Substitutions in a minibinder against an Actinomycetes TIGR02391 family protein

Target sequence: MIELPPRTAPVRRLSFEGLHPAVAEASADLFADGHFSRAVNEAFKLIEVRVRDLLGSETSGTKLMDEAFGGKAPRLNIPGHEGRSGQDEQTGFHAIFRGAMLGICNPGAHELVVEQDAQEALEYVALASLLHRRLDSSTAES

Starting binder sequence: SNDKDFNNYIIMIDVILFIYKQQLEAGILTPKLRKESKSKAERLIRKLKEGGIDPEVLKEILAEVKKVLSQ

Folding the sequences together gives this model.
């Protein structure tokens, strides 16, 4: 990893190293060519694809995330603590997945923010990485 | 600004090196892919140099690129 030093000490940066392989597969080549907005879109689009495939659903976007994670008996359960803390985690990640579809996955939603800021774009990719990991550990409703 | 541009180019170079290492580890690195990675990195380094980046920072970037791409 290349670190941009202050005068006396290196500053550690985010990188694709250690992120979920799905985001690297979806977005690293685009990122390397400077297509930051598209790289972010592809990383989040893959989340939607994975959720749709897990459910066998034909829905998309926020409706898909509501179908997957919402309601009294969610079809995908985020692993967490027992009891109320686990319920809060499920509710919280449902909202995060839903919000990501609404506010990030739309190609035009973040174009001006990330197209000229690779650091911020990488932060979006890192968020996608976290969501891919939560999805990996989720369990289907029985 | 130039500072944001330098940061963008540095991050892009980091990603080029990451991709190169992945190709090497996966055993799919070809002479063509190595040449493409080198060409992309050199183009970005030229942009940093022409933009007037701190020479000590540039030296560190060049050292890292050389280290990785020599593999």

The site combined helical target residues, including A28, F31, A32, D33, F36, A118 and Q119, with loops around I2, F16, E17 and Q116. The 71-residue binder met it mainly through helix 1, from N7 to I19. Binder helix 2 supplied a salt bridge from K40 to target D33, and helix 3 lay against the target's N-terminus.

All structures and outcomes here were computed, and no binding was tested by experiment. Each step was made on, and compared with, the best design so far, called the reference. At first this was the starting binder.

Step 1. K4R and I11L together were expected to help. Both sat in binder helix 1. Position 4 only grazed target Q116 and D117, whether lysine or arginine, and position 11 rested on target A118 and Q119 before and after. Leucine branches farther from the backbone than isoleucine and generally suits a helix better, which may have mattered, but the contacts did not explain the gain or assign it to either substitution. Both were carried forward in the new reference.

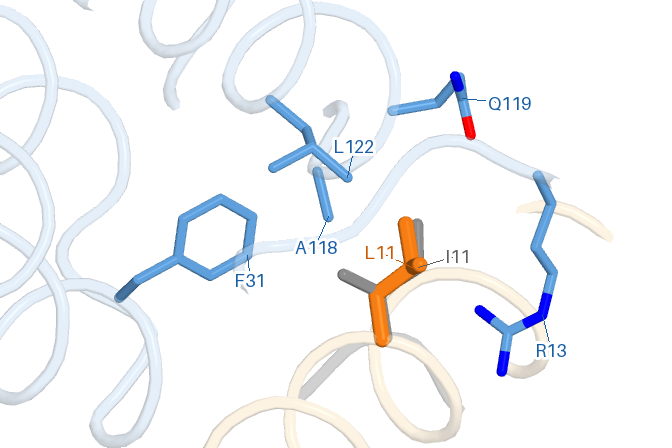
I11L beside target F31, A118 and Q119, with the old side chain in gray, the new one in orange and target residues in blue. In every panel, a dashed line is a polar contact in that particular model; the description keeps to bonds found in a majority of the models.

Step 2. I16L with F18W was expected to hurt badly. In helix 1, either residue at position 16 made only marginal contact with target A32. W18 kept the phenylalanine's packing on target F16, E17 and A24 and added a hydrogen bond to E17, but the reference's salt bridge from binder K21 to E17 disappeared. The larger indole may have disturbed that corner of the site, although I16L could also have contributed. The reference stayed as it was.

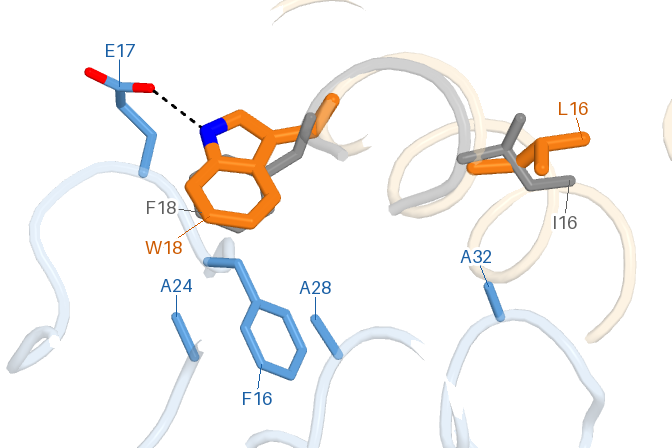
F18W and I16L with target F16, E17, A24 and A32.

Step 3. P31K was expected to make little difference. This position in binder helix 2 had no lasting contact with the target as proline or as lysine, so the added charge presumably had no partner there. It was not kept.

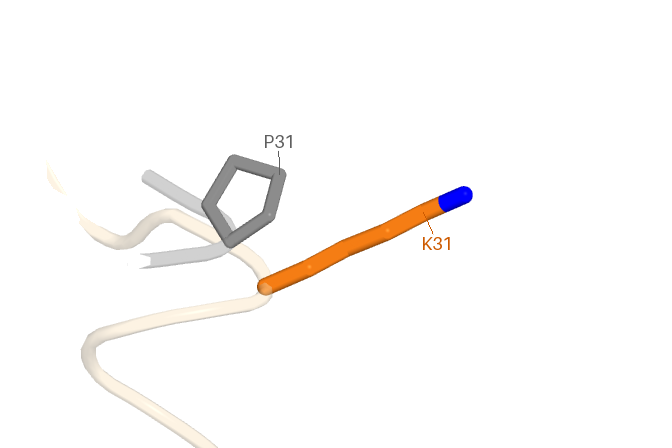
P31K, with no target residue close enough to be drawn.

Step 4. The pair R4L and L11I was expected to hurt. L4 brushed target Q116 and D117 as the arginine had, while I11 still lay on target A118 and Q119. Removing a positive charge near an aspartate could have cost something, as could restoring a β-branched residue at position 11. The unchanged contacts did not distinguish these explanations, and the reference kept R4 and L11.

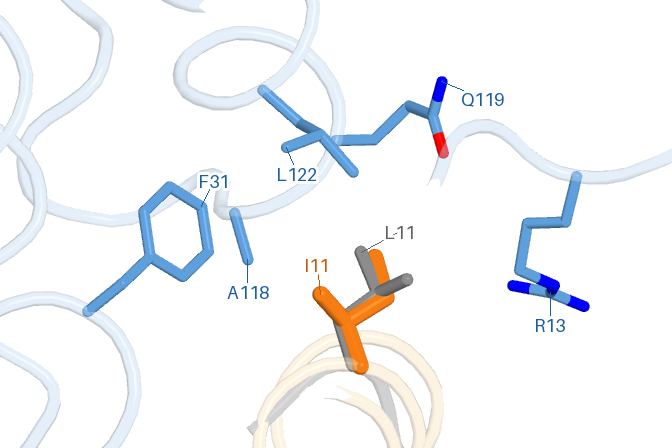
L11I near target F31, A118 and Q119.

Step 5. L11I, this time with I16L, was also expected to hurt. I11 reached target F31 in addition to A118 and Q119, and L16 remained at the fringe of target A32, so the contacts offered no reason for the decline. Steps 4 and 5 shared the return to isoleucine, which suggested that leucine suited position 11 better, though neither tested it alone. The pair was dropped.

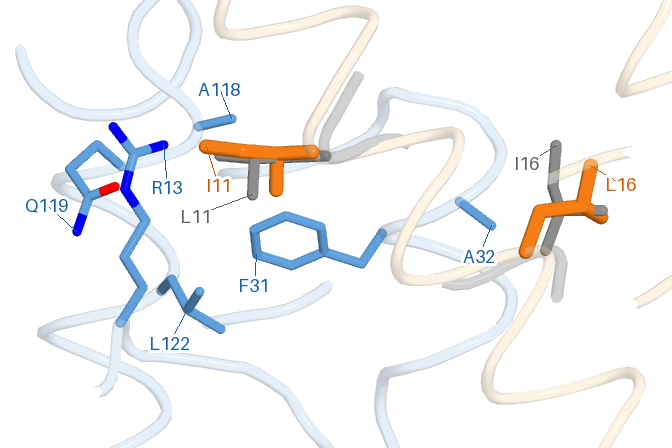
L11I and I16L with target F31, A32, A118 and Q119.

Step 6. Combining F18M and K40G was expected to hurt severely. The variant could not be placed on the target with confidence, so its contacts were unknown. In the reference, F18 covered target F16, E17 and A24, and K40 paired with target D33. Methionine lacks the flat ring, while glycine removes the charge and tends to destabilize a helix. Either loss could have been responsible, and neither substitution was kept.

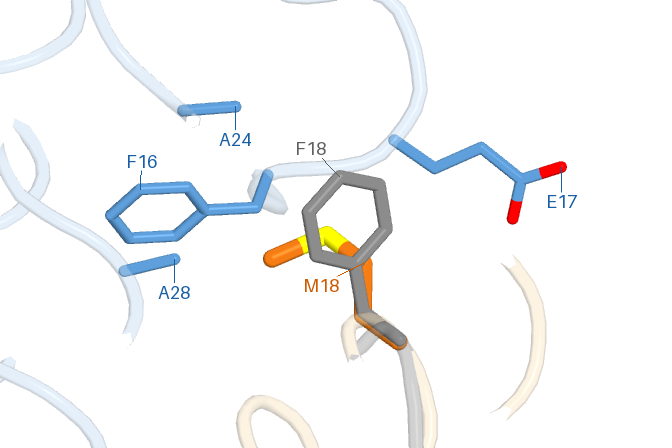
F18M near target F16, E17 and A24, with the variant laid onto the earlier design's pose.

Step 7. On its own, V15M was expected to hurt. Binder V15 sat in the middle of the helix 1 face, among target F16, A28, F31 and A32. Methionine touched the same residues, and binder L11 gained contact with target F31. Small target side chains such as these alanines let a helix approach closely, so the longer methionine probably fitted less comfortably. Valine was retained.

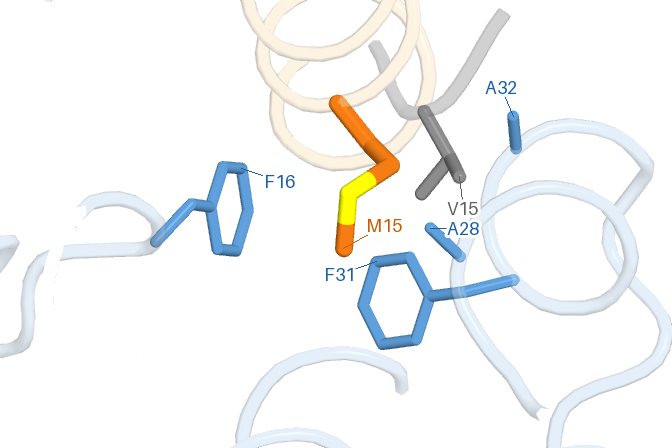
V15M among target F16, A28, F31 and A32.

Step 8. V15L was expected to hurt a great deal. No reliable binding arrangement emerged to replace the one in which valine nestled against target F16, A28, F31 and A32. Leucine is just as nonpolar, so shape was the likelier problem: its forked end takes more room than valine and adapts less readily than methionine. The reference was unchanged.

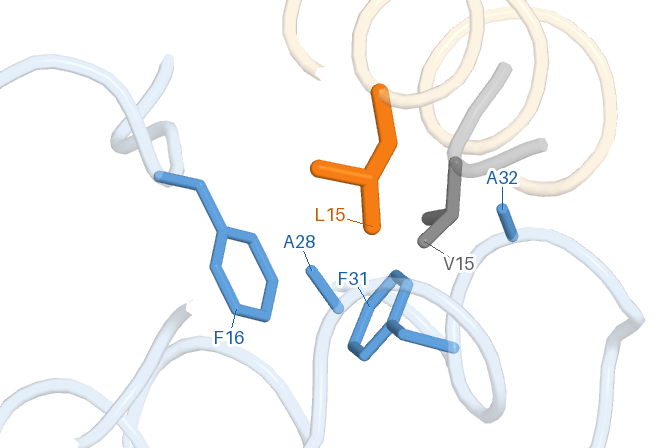
V15L with target F16, A28, F31 and A32.

Step 9. N8S and F18I together were expected to hurt heavily. Binder N8, early in helix 1, had packed against target F36 and A118 and hydrogen-bonded to the backbone of target Q116 and A118. The shorter serine kept only the bond to A118. I18 still met target F16 and E17 but lost A24, and binder K21 no longer paired with E17. Contacts thus thinned at both ends of the binding face, and the cost could not be divided between them. Both substitutions were discarded.

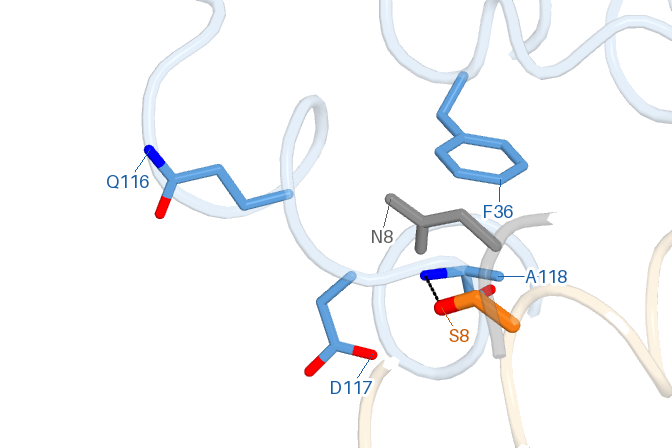
N8S beside target F36, Q116 and A118.

Step 10. For I16L with K40N, the expectation was that binding would be badly hurt. The model gave no trustworthy placement of the binder. I16 had scarcely reached target A32, whereas K40 had formed a salt bridge with target D33 that the shorter, neutral asparagine could not reproduce. That loss was a plausible cause, but I16L was never tried alone and could not be cleared. Neither was carried forward.

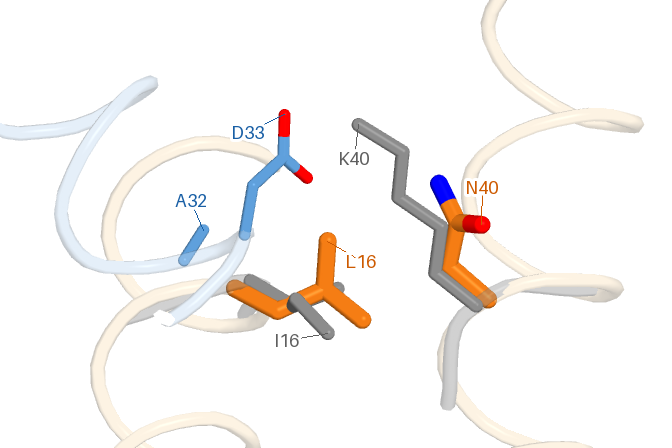
K40N and I16L near target A32 and D33, with the variant laid onto the earlier design's pose.

Step 11. V15W plus F18K was expected to hurt greatly. Again, how the binder would sit was uncertain. Tryptophan put a very large ring where valine had fitted against target A28, F31 and A32, and lysine replaced the aromatic contact with target F16 and A24 by a flexible, charged chain. Crowding at position 15 would agree with steps 7 and 8, although the two effects were not separated. The reference stood.

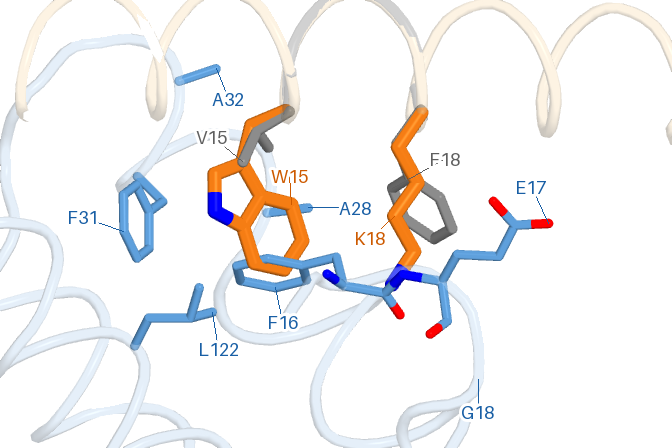
V15W and F18K near target F16, E17, A28, F31 and A32, with the variant laid onto the earlier design's pose.

Step 12. M12I with V15A was expected to hurt. In helix 1, M12 had stretched across target D33, G34 and F36, whereas isoleucine touched F36 and A32. A15 kept target F16, F31 and A32 but lost A28. Binder L11 picked up target F31 and L122, which evidently did not compensate. The shorter side chains may have left the centre of the interface underfilled, with the share of each unknown. The pair was set aside.

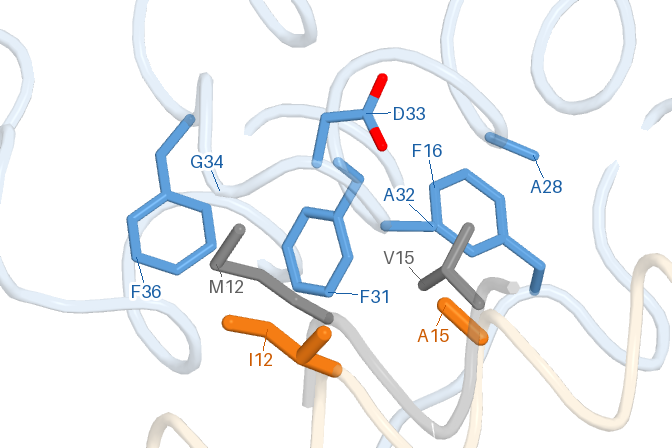
M12I and V15A with target F16, A28, F31, A32, D33, G34 and F36.

Step 13. V15T alone was expected to help. Threonine packed on the same target residues as valine, F16, A28, F31 and A32, and binder L11 gained contact with F31. That contact had also appeared in the poorer variants of steps 7 and 12, so it was not a sufficient explanation. Threonine keeps valine's β-branched shape while exchanging a methyl for a hydroxyl, which probably preserved the close fit. No new hydrogen bond to the target appeared, and its advantage over valine remained unexplained. This design, with R4, L11 and T15, became the reference.

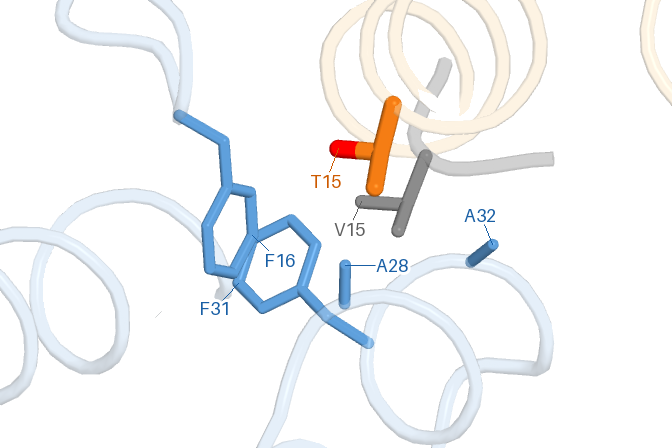
V15T among target F16, A28, F31 and A32.

Step 14. F18R with I19L was expected to hurt sharply. In the new reference, F18 lay on target F16, E17, A24 and A28. Arginine instead packed on target S15 and E17, forming a hydrogen bond to the first and a salt bridge to the second. L19 kept the isoleucine's contacts with target A28 and D29. The new polar bonds seemingly could not replace the ring's nonpolar packing, though a cost from I19L was possible. Neither substitution was adopted.

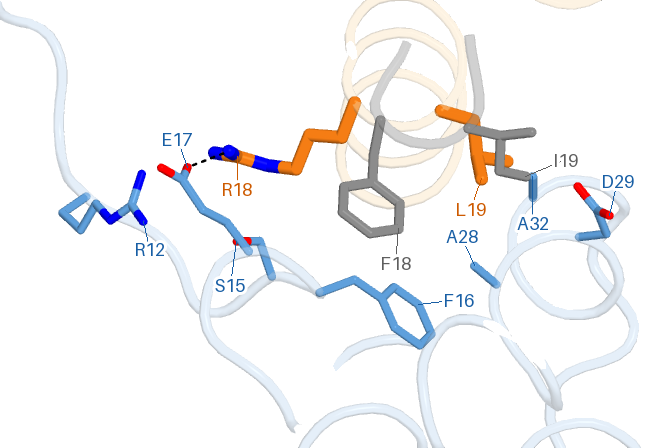
F18R and I19L with target S15, F16, E17, A28 and D29.

Step 15. I10V was expected neither to help nor to hurt appreciably. Binder I10, on the flank of helix 1, had only skimmed target I2 and R13, and the shorter valine made no persistent contact. There was apparently little to lose, and the reference kept isoleucine.

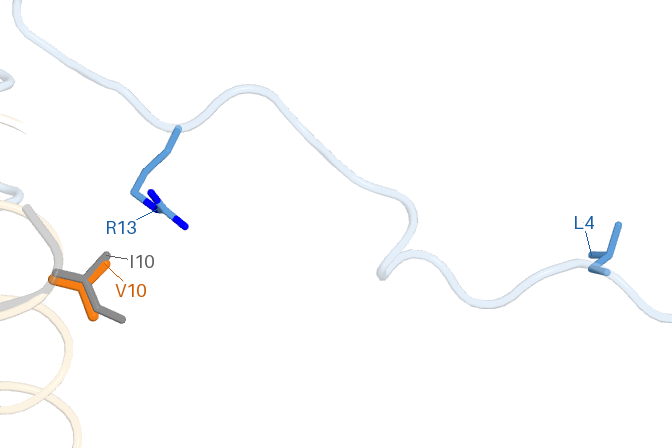
I10V near target L4 and R13.

Step 16. The charge reversal E64K was expected to leave binding about the same. E64, in binder helix 3, had rested against target M1 and I2, while lysine held no stable contact. This packing at the target's N-terminus therefore seemed dispensable. E64 was retained.

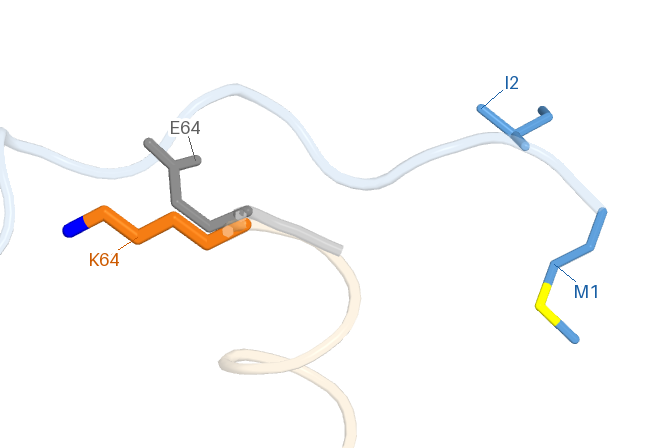
E64K beside target M1 and I2.

Step 17. N8D and M12F together were expected to hurt profoundly. The variant yielded no dependable complex. Aspartate lacks the amide NH₂ with which N8 could donate hydrogen bonds to the backbone of target Q116 and A118, and it brought negative charge near target D117. Phenylalanine set a rigid ring where the flexible M12 had lain over target D33, G34 and F36. Either could have disrupted the fit, and both were rejected.

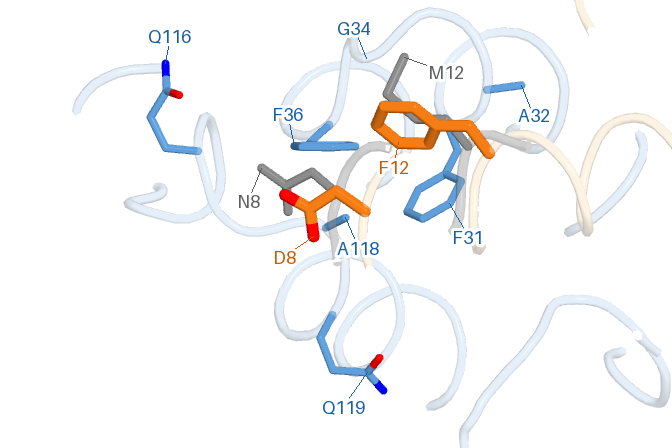
M12F and N8D with target G34, F36, Q116 and A118.

The best design overall came from step 13 and carried K4R, I11L and V15T. It was predicted to bind better than the starting binder, with a confidently modelled interface.

Final binder sequence: SNDRDFNNYILMIDTILFIYKQQLEAGILTPKLRKESKSKAERLIRKLKEGGIDPEVLKEILAEVKKVLSQ

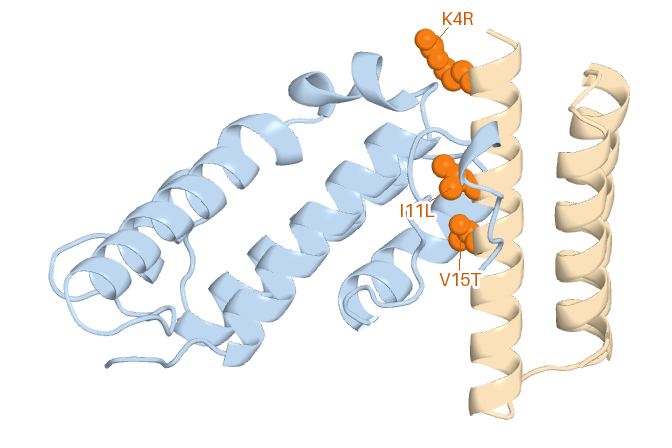
The whole final complex, with the target in pale blue, the binder in pale orange and the side chains that differ from the start as orange spheres.

The predictions favored a closely fitted helix 1. Its clearest need was a small, β-branched residue at binder position 15, against target F16, A28, F31 and A32. Threonine did best, followed by valine, while methionine and especially leucine were unfavorable. Around it, the favored design had L11 on target R13, F31, A118 and Q119, a flexible M12 over target D33, G34 and F36, and an N8 amide bonded to the target backbone at Q116 and A118. It also had F18 covering target F16, E17, A24 and A28, and a long, positive K40 opposite target D33. Every variant altering position 18, 8 or 40 fared far worse, but these preferences, like those at 11 and 12, rested on paired substitutions.

Binder D14 bonded to the backbone of target I2, and binder K21 paired with target E17, though neither was varied. The substitutions at binder positions 10, 31 and 64 mattered little. Overall, the predictions argued against adding bulk at position 15, giving up the charge at 40, or trading the phenyl ring at 18 for extra polar bonds.